Designing a nanobody against 6-phosphogluconate dehydrogenase

The target is 6-phosphogluconate dehydrogenase from Actinomycetes.

Target sequence: MSTMNMHIGLIGLGKMGASMRTRLRENGVEVTGYDRNADVTDVATLQDLVDALPSPKAVWVMVPSGAITKAVITEVGELLGTGDLVIDGGNSRFSDDFVHAALLAEKGIDYIDAGVSGGV

Starting nanobody, numbered sequentially rather than by an antibody scheme: QVQLQESGGGLVQAGGSLRLSCAASGSMTRMGGGGWYRQAPGKQRELVAVIHVIMKIRADSVKGRFTISRDNAKNTVYLQMDSLRPEDTAVYYCNAAMRPFRKLWYWGQGTQVTVSS

Structure prediction before any mutation:
Amino acid sequence: MSTMNMHIGLIGLGKMGASMRTRLRENGVEVTGYDRNADVTDVATLQDLVDALPSPKAVWVMVPSGAITKAVITEVGELLGTGDLVIDGGNSRFSDDFVHAALLAEKGIDYIDAGVSGGV
Amino acid sequence: QVQLQESGGGLVQAGGSLRLSCAASGSMTRMGGGGWYRQAPGKQRELVAVIHVIMKIRADSVKGRFTISRDNAKNTVYLQMDSLRPEDTAVYYCNAAMRPFRKLWYWGQGTQVTVSS
């Protein structure tokens, strides 16, 4: 893992997302997390999440697969730009990966499906 | 009309090594980033490793054993697999975002890796 001095965004702070935030921080990765649940979130809005990140920005999405993941990817894609990265940790189906990647590619944003693996 | 071609798979004894290659073809394309995924029979596809300009990601199960690298001049991503175990047996797929046609997300056809005990 080659992530020294890395600062990433993390969307979705349910059980798995919150655990990932803790593990990443324990391994020296700076993490800003966003969730609509004020009890767990690091920032109040998705815009605040994106604004906190250095360019090129990396955002890891840890929400349930399907419609929720697509909605989040669509929304974050409006806030990111060319050269930025979205990592889908929601265990998306292969066919959905094509849709997610296509949406982001229109904005020059790269997409990685990491839903079955954990580590940075 | 971008094609990804995996190569380097095969049968290997436990403890051995293989080097997988994923080469992109096409006169107007460049590989922007690349990754390796694997699927064993009856199992879900899982990430093995990804190399991107921002970061490298590697599955915990292969940490310390597999290394991903990239050769931009050859439009190729490599997976060096050392200390192979029978549980590494799977079809290995490469995936890449191709430039300038970033709208398409490409998979290769897969290469079989079989690790005998």
């Amino acid at each position: 893992m080659s992530t020294m001095n890395m600062h990433i965004g993390l969307i979705g702070l349910g059980k798995m997302g919150a655990s990932m935030r803790t593990r990443l921080r324990e391994n020296g990765v700076e993490v800003t997390g966003y969730d609509r649940n004020a009890d767990v979130t690091d920032v109040a809005t998705l815009q605040d999440l994106v604004d906190a990140l250095p360019s090129p920005k990396a955002v890891w999405v840890m929400v349930p697969s399907g419609a929720i993941t697509k909605a989040v990817i669509t929304e974050v894609g409006e806030l990111l730009g060319t050269g930025d990265l979205v990592i889908d940790g929601g265990n998306s189906r292969f066919s959905d990966d094509f849709v997610h990647a296509a949406l982001l590619a229109e904005k020059g944003i790269d997409y990685i499906d990491a839903g079955v693996s954990g580590g940075v | 009309q971008v094609q990804l071609q995996e190569s380097g798979g095969g049968l290997v004894q436990a403890g051995g090594s293989l080097r997988l290659s994923c080469a992109a073809s096409g006169s107007m394309t460049r590989m922007g980033g690349g990754g390796w995924y694997r699927q064993a029979p009856g199992k879900q596809r899982e990430l093995v490793a990804v190399i991107h300009v921002i970061m490298k990601i590697r599955a915990d199960s292969v940490k310390g054993r597999f290394t991903i690298s990239r050769d931009n001049a050859k439009n190729t991503v490599y997976l060096q697999m050392d200390s192979l175990r029978p549980e590494d047996t799977a079809v290995y797929y490469c995936n890449a975002a191709m430039r300038p046609f970033r709208k398409l997300w490409y998979w290769g056809q897969g290469t079989q890796v079989t690790v005998s005990s």

All structures and outcomes here are computed predictions, not laboratory measurements.

Problem 1. The starting binder is the first incumbent. Would V50M with I54F, both in CDR2, be a gain or a loss for binding?

Solution. A predicted loss, so the incumbent stays. Binder V50 rests against target I112, and binder I54 against target P56 and L85. The variant has no reliable pose. These hydrophobic spots may lack room for larger side chains, but neither edit can be singled out.

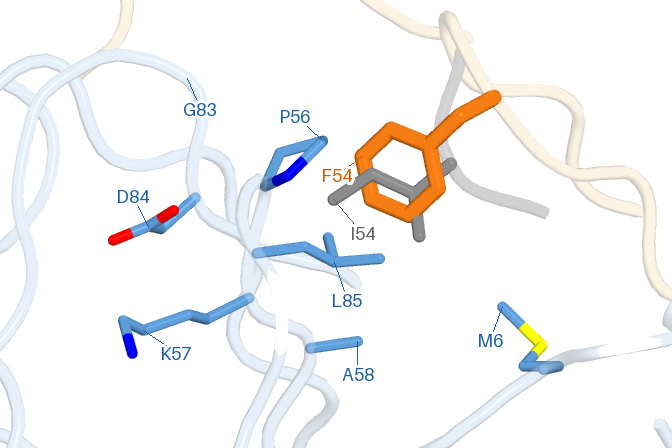
I54F, overlaid on the incumbent's pose near target P56 and L85, with the old side chain gray, the new one orange and target residues blue. Here and below, any dashes link polar atoms that lie close in one sampled model; the discussion ignores those that don't recur across predictions.

Problem 2. Does the R58K, R99Y, W105L variant still hold onto the target as well as before?

Solution. Yes, even better in the prediction, and it becomes the incumbent. Binder K58 keeps the backbone hydrogen bond to target G119, which needs no particular side chain. In CDR3, Y99 trades a salt bridge with target D110 for a hydrogen bond and packing. Binder L105 still meets target D97 and F98 but loses the tryptophan's reach to A101 and Y111. The contacts do not reveal which edit helps.

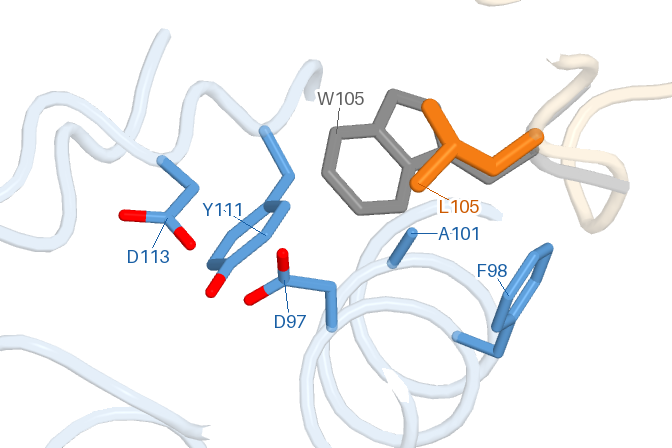
W105L beside target D97, F98, A101 and Y111.

Problem 3. Would the G33W, I54L, M55L variant bind more weakly than the incumbent, or more strongly?

Solution. Far more weakly, by prediction, and it is set aside. In the incumbent, G33 of CDR1 makes no lasting contact, I54 touches target P56, A58 and L85, and binder M55 touches target M6, L85 and I87. The variant cannot be placed with confidence, so contacts cannot explain the drop.

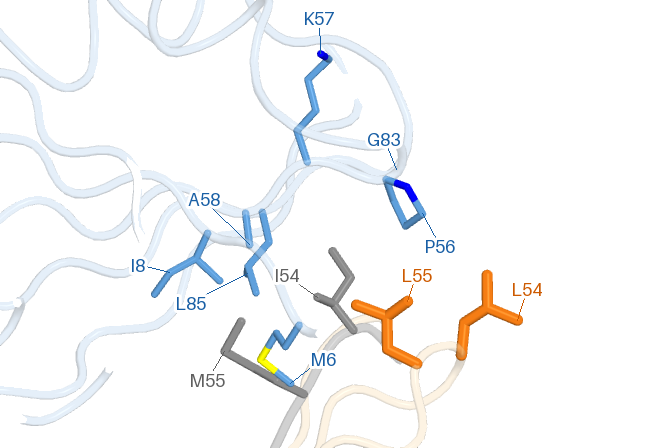
M55L and I54L, overlaid on the incumbent's pose near target M6, P56 and L85.

Problem 4. Would G33W with K56T be a gain or a loss for binding?

Solution. A predicted gain, and both edits are kept. Where glycine offered no side chain, binder W33 lays a broad ring against target D110 and I112. Binder L105 also picks up target A101. Binder position 56 only grazes target G119 and V120, as lysine or threonine. The ring is the visible addition, but G33W was also in trial 3, so its neighbours probably matter.

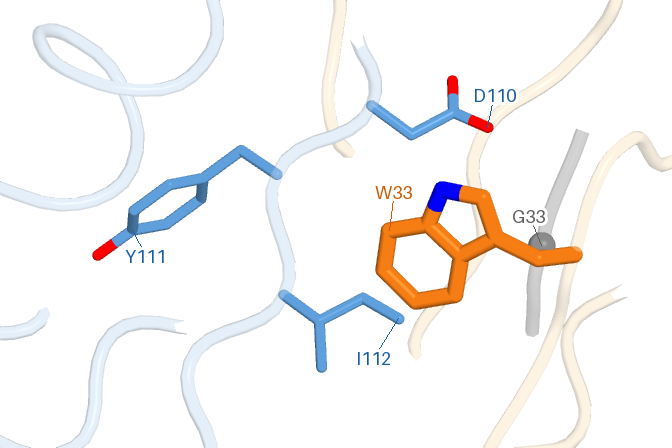
G33W beside target D110, Y111 and I112.

Problem 5. With I54L and M55L added to this incumbent, does the binder hold on as well as before?

Solution. Yes, it is predicted to hold on better, and both leucines are carried forward. Binder L54 keeps target P56 and L85, while binder L55 adds target L85 to M6 and I87, plausibly fitting this nonpolar patch more closely. Binder Y37 loses its packing against target D113. This design differs from the trial 3 variant only by K56T, so that edit matters greatly in this combination, although its faint contacts do not show why.

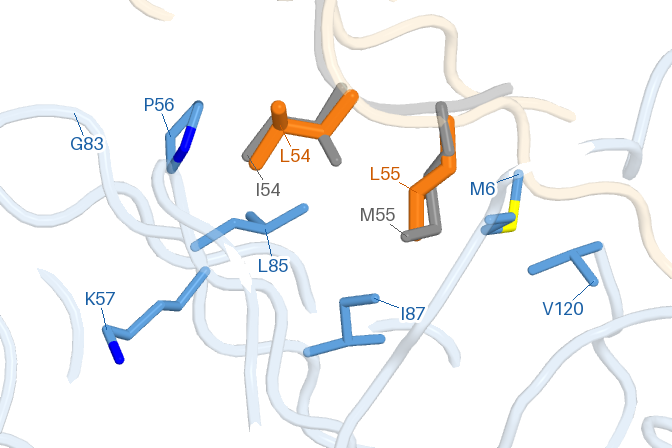
M55L and I54L among target M6, P56, L85 and I87.

Problem 6. Would the G32R, F101S, R102P variant be a weaker binder than the incumbent, or a stronger one?

Solution. Stronger, as modelled, and it takes over. Binder R102 had touched target A105 and G108, hydrogen bonded to the G108 backbone and formed a salt bridge with D110. Proline keeps none of this, and binder Y99 loses its hydrogen bond to target D110. However, binder R32 now supplies the salt bridge from CDR1, perhaps a better place from which to reach that carboxylate. Binder position 101 has no stable contact before or after.

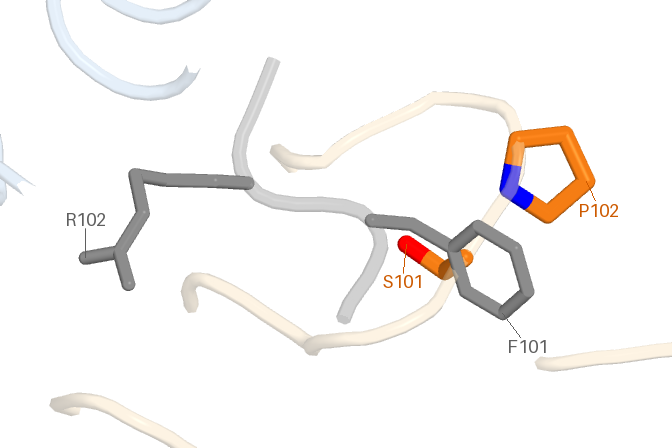
R102P and F101S, with the old binder overlaid on the new pose and no target residue near enough to draw.

Problem 7. Would L55F with A59G be a gain or a loss for binding?

Solution. A large predicted loss, and the incumbent stands. Binder F55 still meets target M6, L85 and I87 but misses V120, which the incumbent's leucine now reaches. Binder G59 loses alanine's light touch on target G118. A rigid ring may suit the patch poorly, or glycine may loosen the binder's backbone.

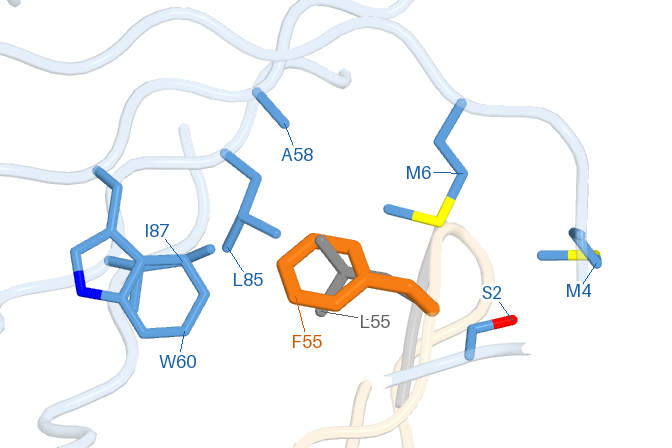
L55F among target M6, W60, L85 and I87.

Problem 8. Does the W33F, Y99N variant hold onto the target as well as before?

Solution. Yes, about as well in the prediction, which leaves the incumbent in place. Binder F33 still covers target D110 and I112 but lacks the packing and backbone hydrogen bond that the incumbent's tryptophan makes with target Y111. Binder Y99 was only brushing target A105 and D110, so asparagine gives up little. Elsewhere, binder I57 gains target I112 and binder L104 gains target A105, possibly offsetting the losses.

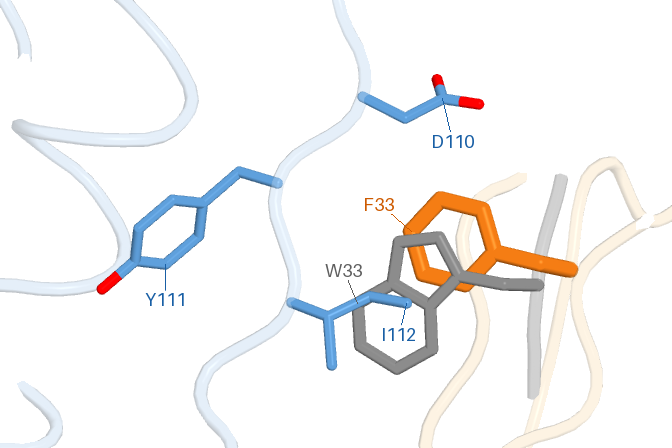
W33F beside target D110, Y111 and I112.

Problem 9. Would H52K with T56H make binding weaker or stronger?

Solution. Much weaker, the prediction says, and both are dropped. Binder H52 nestles against target L85, D110 and I112 and hydrogen bonds to D110, whereas binder T56 hardly reaches the target. No dependable pose emerges. Lysine could pair with an aspartate, but may be unable to replace a ring that both packs and bonds. Given trial 5, T56H could also be responsible.

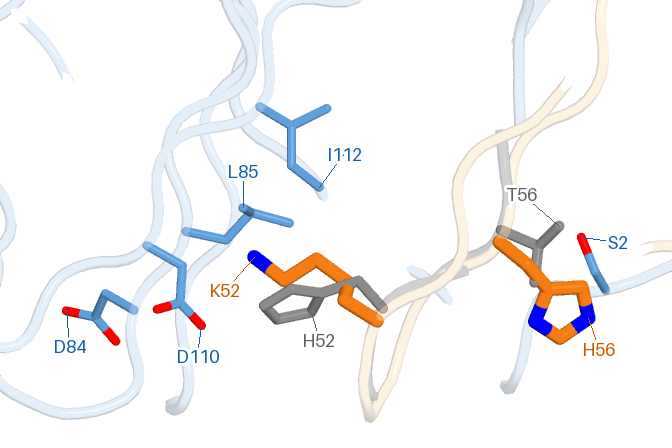
H52K and T56H, overlaid on the incumbent's pose near target L85, D110 and I112.

Problem 10. Would L54V with K58L be a gain or a loss?

Solution. Neither, as computed, so the incumbent remains. The shorter binder V54 keeps target P56 but loses L85. Binder L58 retains the hydrogen bond to target G119, as expected of a link between backbones. Binder P102 gains contact with target A105, G108 and I109, which may compensate.

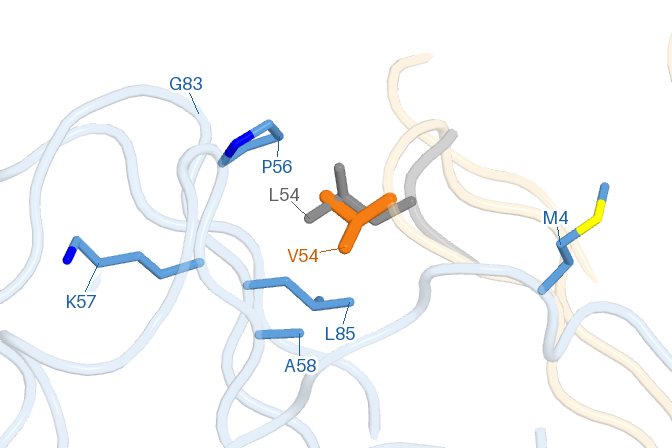
L54V near target P56 and L85.

Problem 11. Does the I57L, A59R, L104G variant still hold on as well as the incumbent?

Solution. Yes, its predicted hold is about the same, and it is not adopted. Binder L57 keeps target W60 and I87 and adds V120, and binder R59 hydrogen bonds to target S117. Meanwhile, binder G104 only skims target A101 and A105, where leucine had leaned on A101. These changes may cancel, or each may matter little.

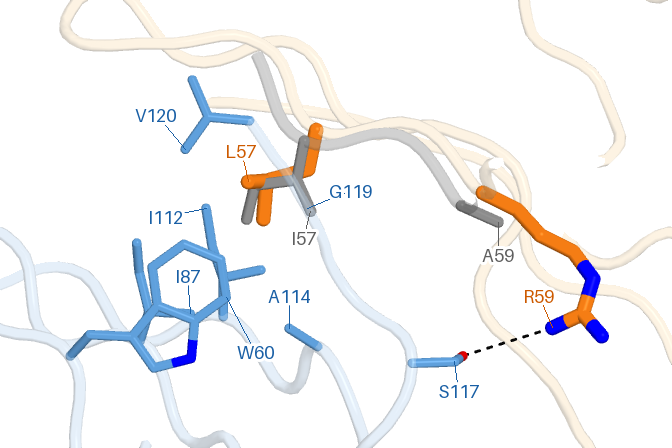
I57L and A59R near target W60, I87, S117 and V120.

Problem 12. Would the L55E, Y99F variant bind more weakly or more strongly?

Solution. Far more weakly, as modelled, and it is discarded. Binder E55 stays against target L85 and I87 and hydrogen bonds to T3, but loses M6 and V120. The pose shifts, and binder K58 loses its backbone bond to target G119. Binder F99 gives up only faint contacts, so the likelier cause is the cost of putting a charge into a hydrophobic patch.

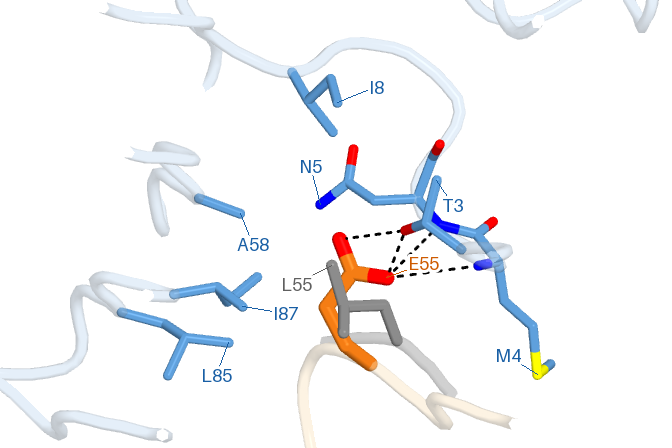
L55E near target T3, L85 and I87.

Problem 13. Would R32V, L55F and K58L together be a gain or a loss?

Solution. A large predicted loss, and none is kept. The variant's pose is uncertain. Valine cannot reproduce the salt bridge from binder R32 to target D110, and phenylalanine again replaces the leucine seated on target M6, L85, I87 and V120. Either seems more suspect than K58L, which was tolerated in trial 10.

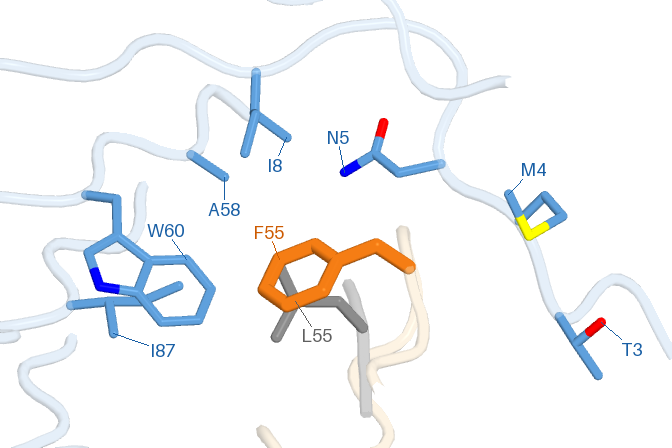
L55F near target I8, A58, W60 and I87.

Problem 14. Does the R32T, L104F variant hold on as well as before?

Solution. No, it is predicted to hold on less well, so the incumbent stays. Binder T32 scarcely reaches target D110, and the salt bridge is gone. At binder position 104, phenylalanine touches target A105 instead of A101, while binder W107 gains target F98. The lost charge pairing plausibly outweighs the new packing, though the edits are not tested apart.

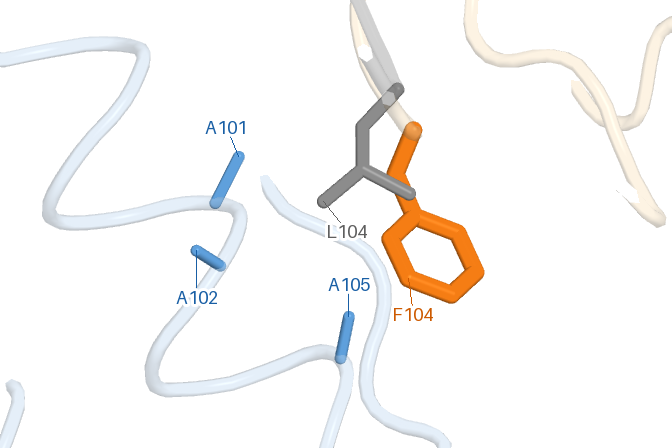
L104F beside target A101, A102 and A105.

Problem 15. Would W33Q with I57V make binding weaker or stronger?

Solution. Weaker, by prediction, and both are left behind. Binder Q33 keeps the hydrogen bond to the target Y111 backbone and the contact with I112, but no longer packs against D110 or Y111. Binder V57 keeps target W60 and swaps I87 for G118, and binder H52 loses target I112. Compared with trial 8, this suggests that nonpolar coverage is worth more here than that hydrogen bond.

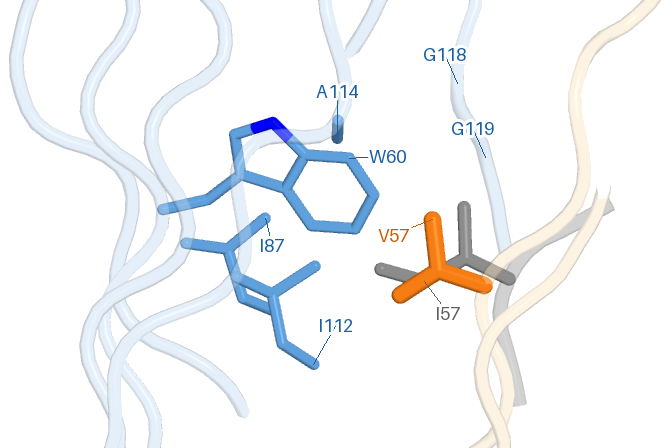
I57V near target W60, I87 and G118.

Problem 16. Would R32S, W33V and I57Y together be a gain or a loss?

Solution. A heavy predicted loss, and the incumbent is unchanged. With no trustworthy pose, only the old contacts offer clues. Serine removes the charge facing target D110, valine removes the ring over target D110, Y111 and I112, and tyrosine may crowd target W60 and I87. Any of these could contribute.

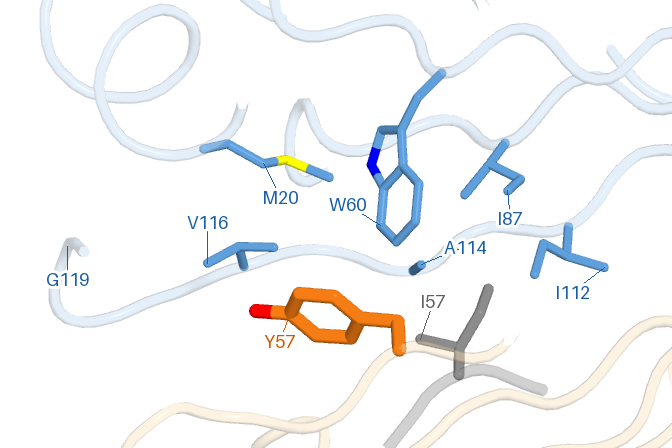
I57Y near target W60, I87 and I112.

Problem 17. Does the H52L, L55F variant still hold onto the target as well as before?

Solution. No, its predicted hold is far weaker, and it is rejected. It settles into no convincing pose. Leucine cannot make the hydrogen bond from binder H52 to target D110. Every variant carrying L55F has also fared far worse, which suggests that the patch around target M6, L85 and I87 disfavors a ring, although that edit never appears alone.

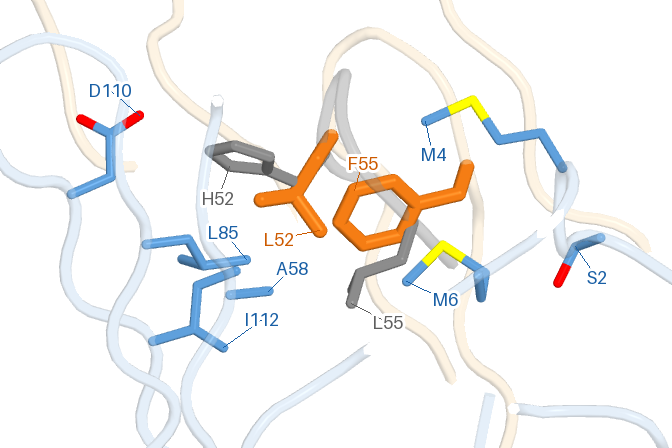
L55F and H52L, overlaid on the incumbent's pose near target M6, L85, D110 and I112.

Problem 18. Would the T56S, L105Q variant bind more weakly than the incumbent, or more strongly?

Solution. More strongly, as computed, and it becomes the incumbent. Binder Q105 exchanges leucine's packing against target D97, F98 and A101 for a hydrogen bond to the Y111 backbone, a natural partner for an amide. Binder R32 adds a hydrogen bond to the target G108 backbone, and binder P102 settles against target A105 and G108. Binder S56, like threonine, only grazes target G119 and V120. The contacts point toward glutamine, but serine may share the credit.

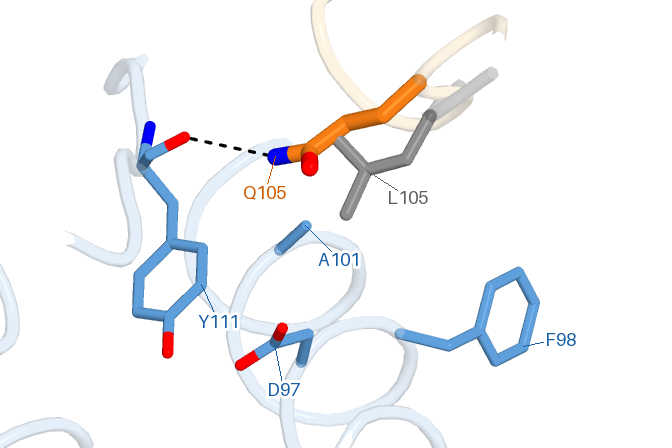
L105Q beside target D97, F98, A101 and Y111.

This last incumbent is the best design overall. It carries G32R, G33W, I54L, M55L, K56S, R58K, R99Y, F101S, R102P and W105Q, has a confidently modelled interface, and is predicted to bind far better than the start.

Final sequence: QVQLQESGGGLVQAGGSLRLSCAASGSMTRMRWGGWYRQAPGKQRELVAVIHVLLSIKADSVKGRFTISRDNAKNTVYLQMDSLRPEDTAVYYCNAAMYPSPKLQYWGQGTQVTVSS

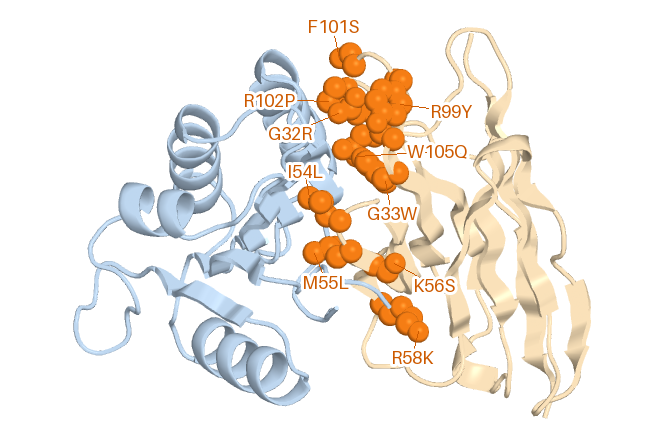
The final complex, with the target pale blue, the binder pale orange and side chains that differ from the start as orange spheres.

The predictions favor a binder that covers the target's hydrophobic strands and adjoining loops with medium-sized aliphatic side chains. Binder V50, L54, L55 and I57 do this across target M6, P56, W60, L85, I87 and I112. Modest aliphatic swaps at binder positions 54 and 57 can be tolerated, but every variant with an aromatic at 54, 55 or 57, or a charge at 55, fares worse.

Around target D110, the predictions favor binder R32 for a salt bridge, an aromatic ring at 33 for packing, and H52 for both packing and a hydrogen bond. The target's backbone offers further anchors: G119 pairs with the backbone of binder position 58, which accepts several side chains, while target D113 and Y111 hydrogen bond with binder Y37 and Q105 respectively. At binder position 56, a small polar residue is favored over lysine, at least alongside W33, L54 and L55.

Because the edits come in groups, most of these preferences are inferences. They advise against crowding or charging the hydrophobic patch, and against stripping target D110 of its partners.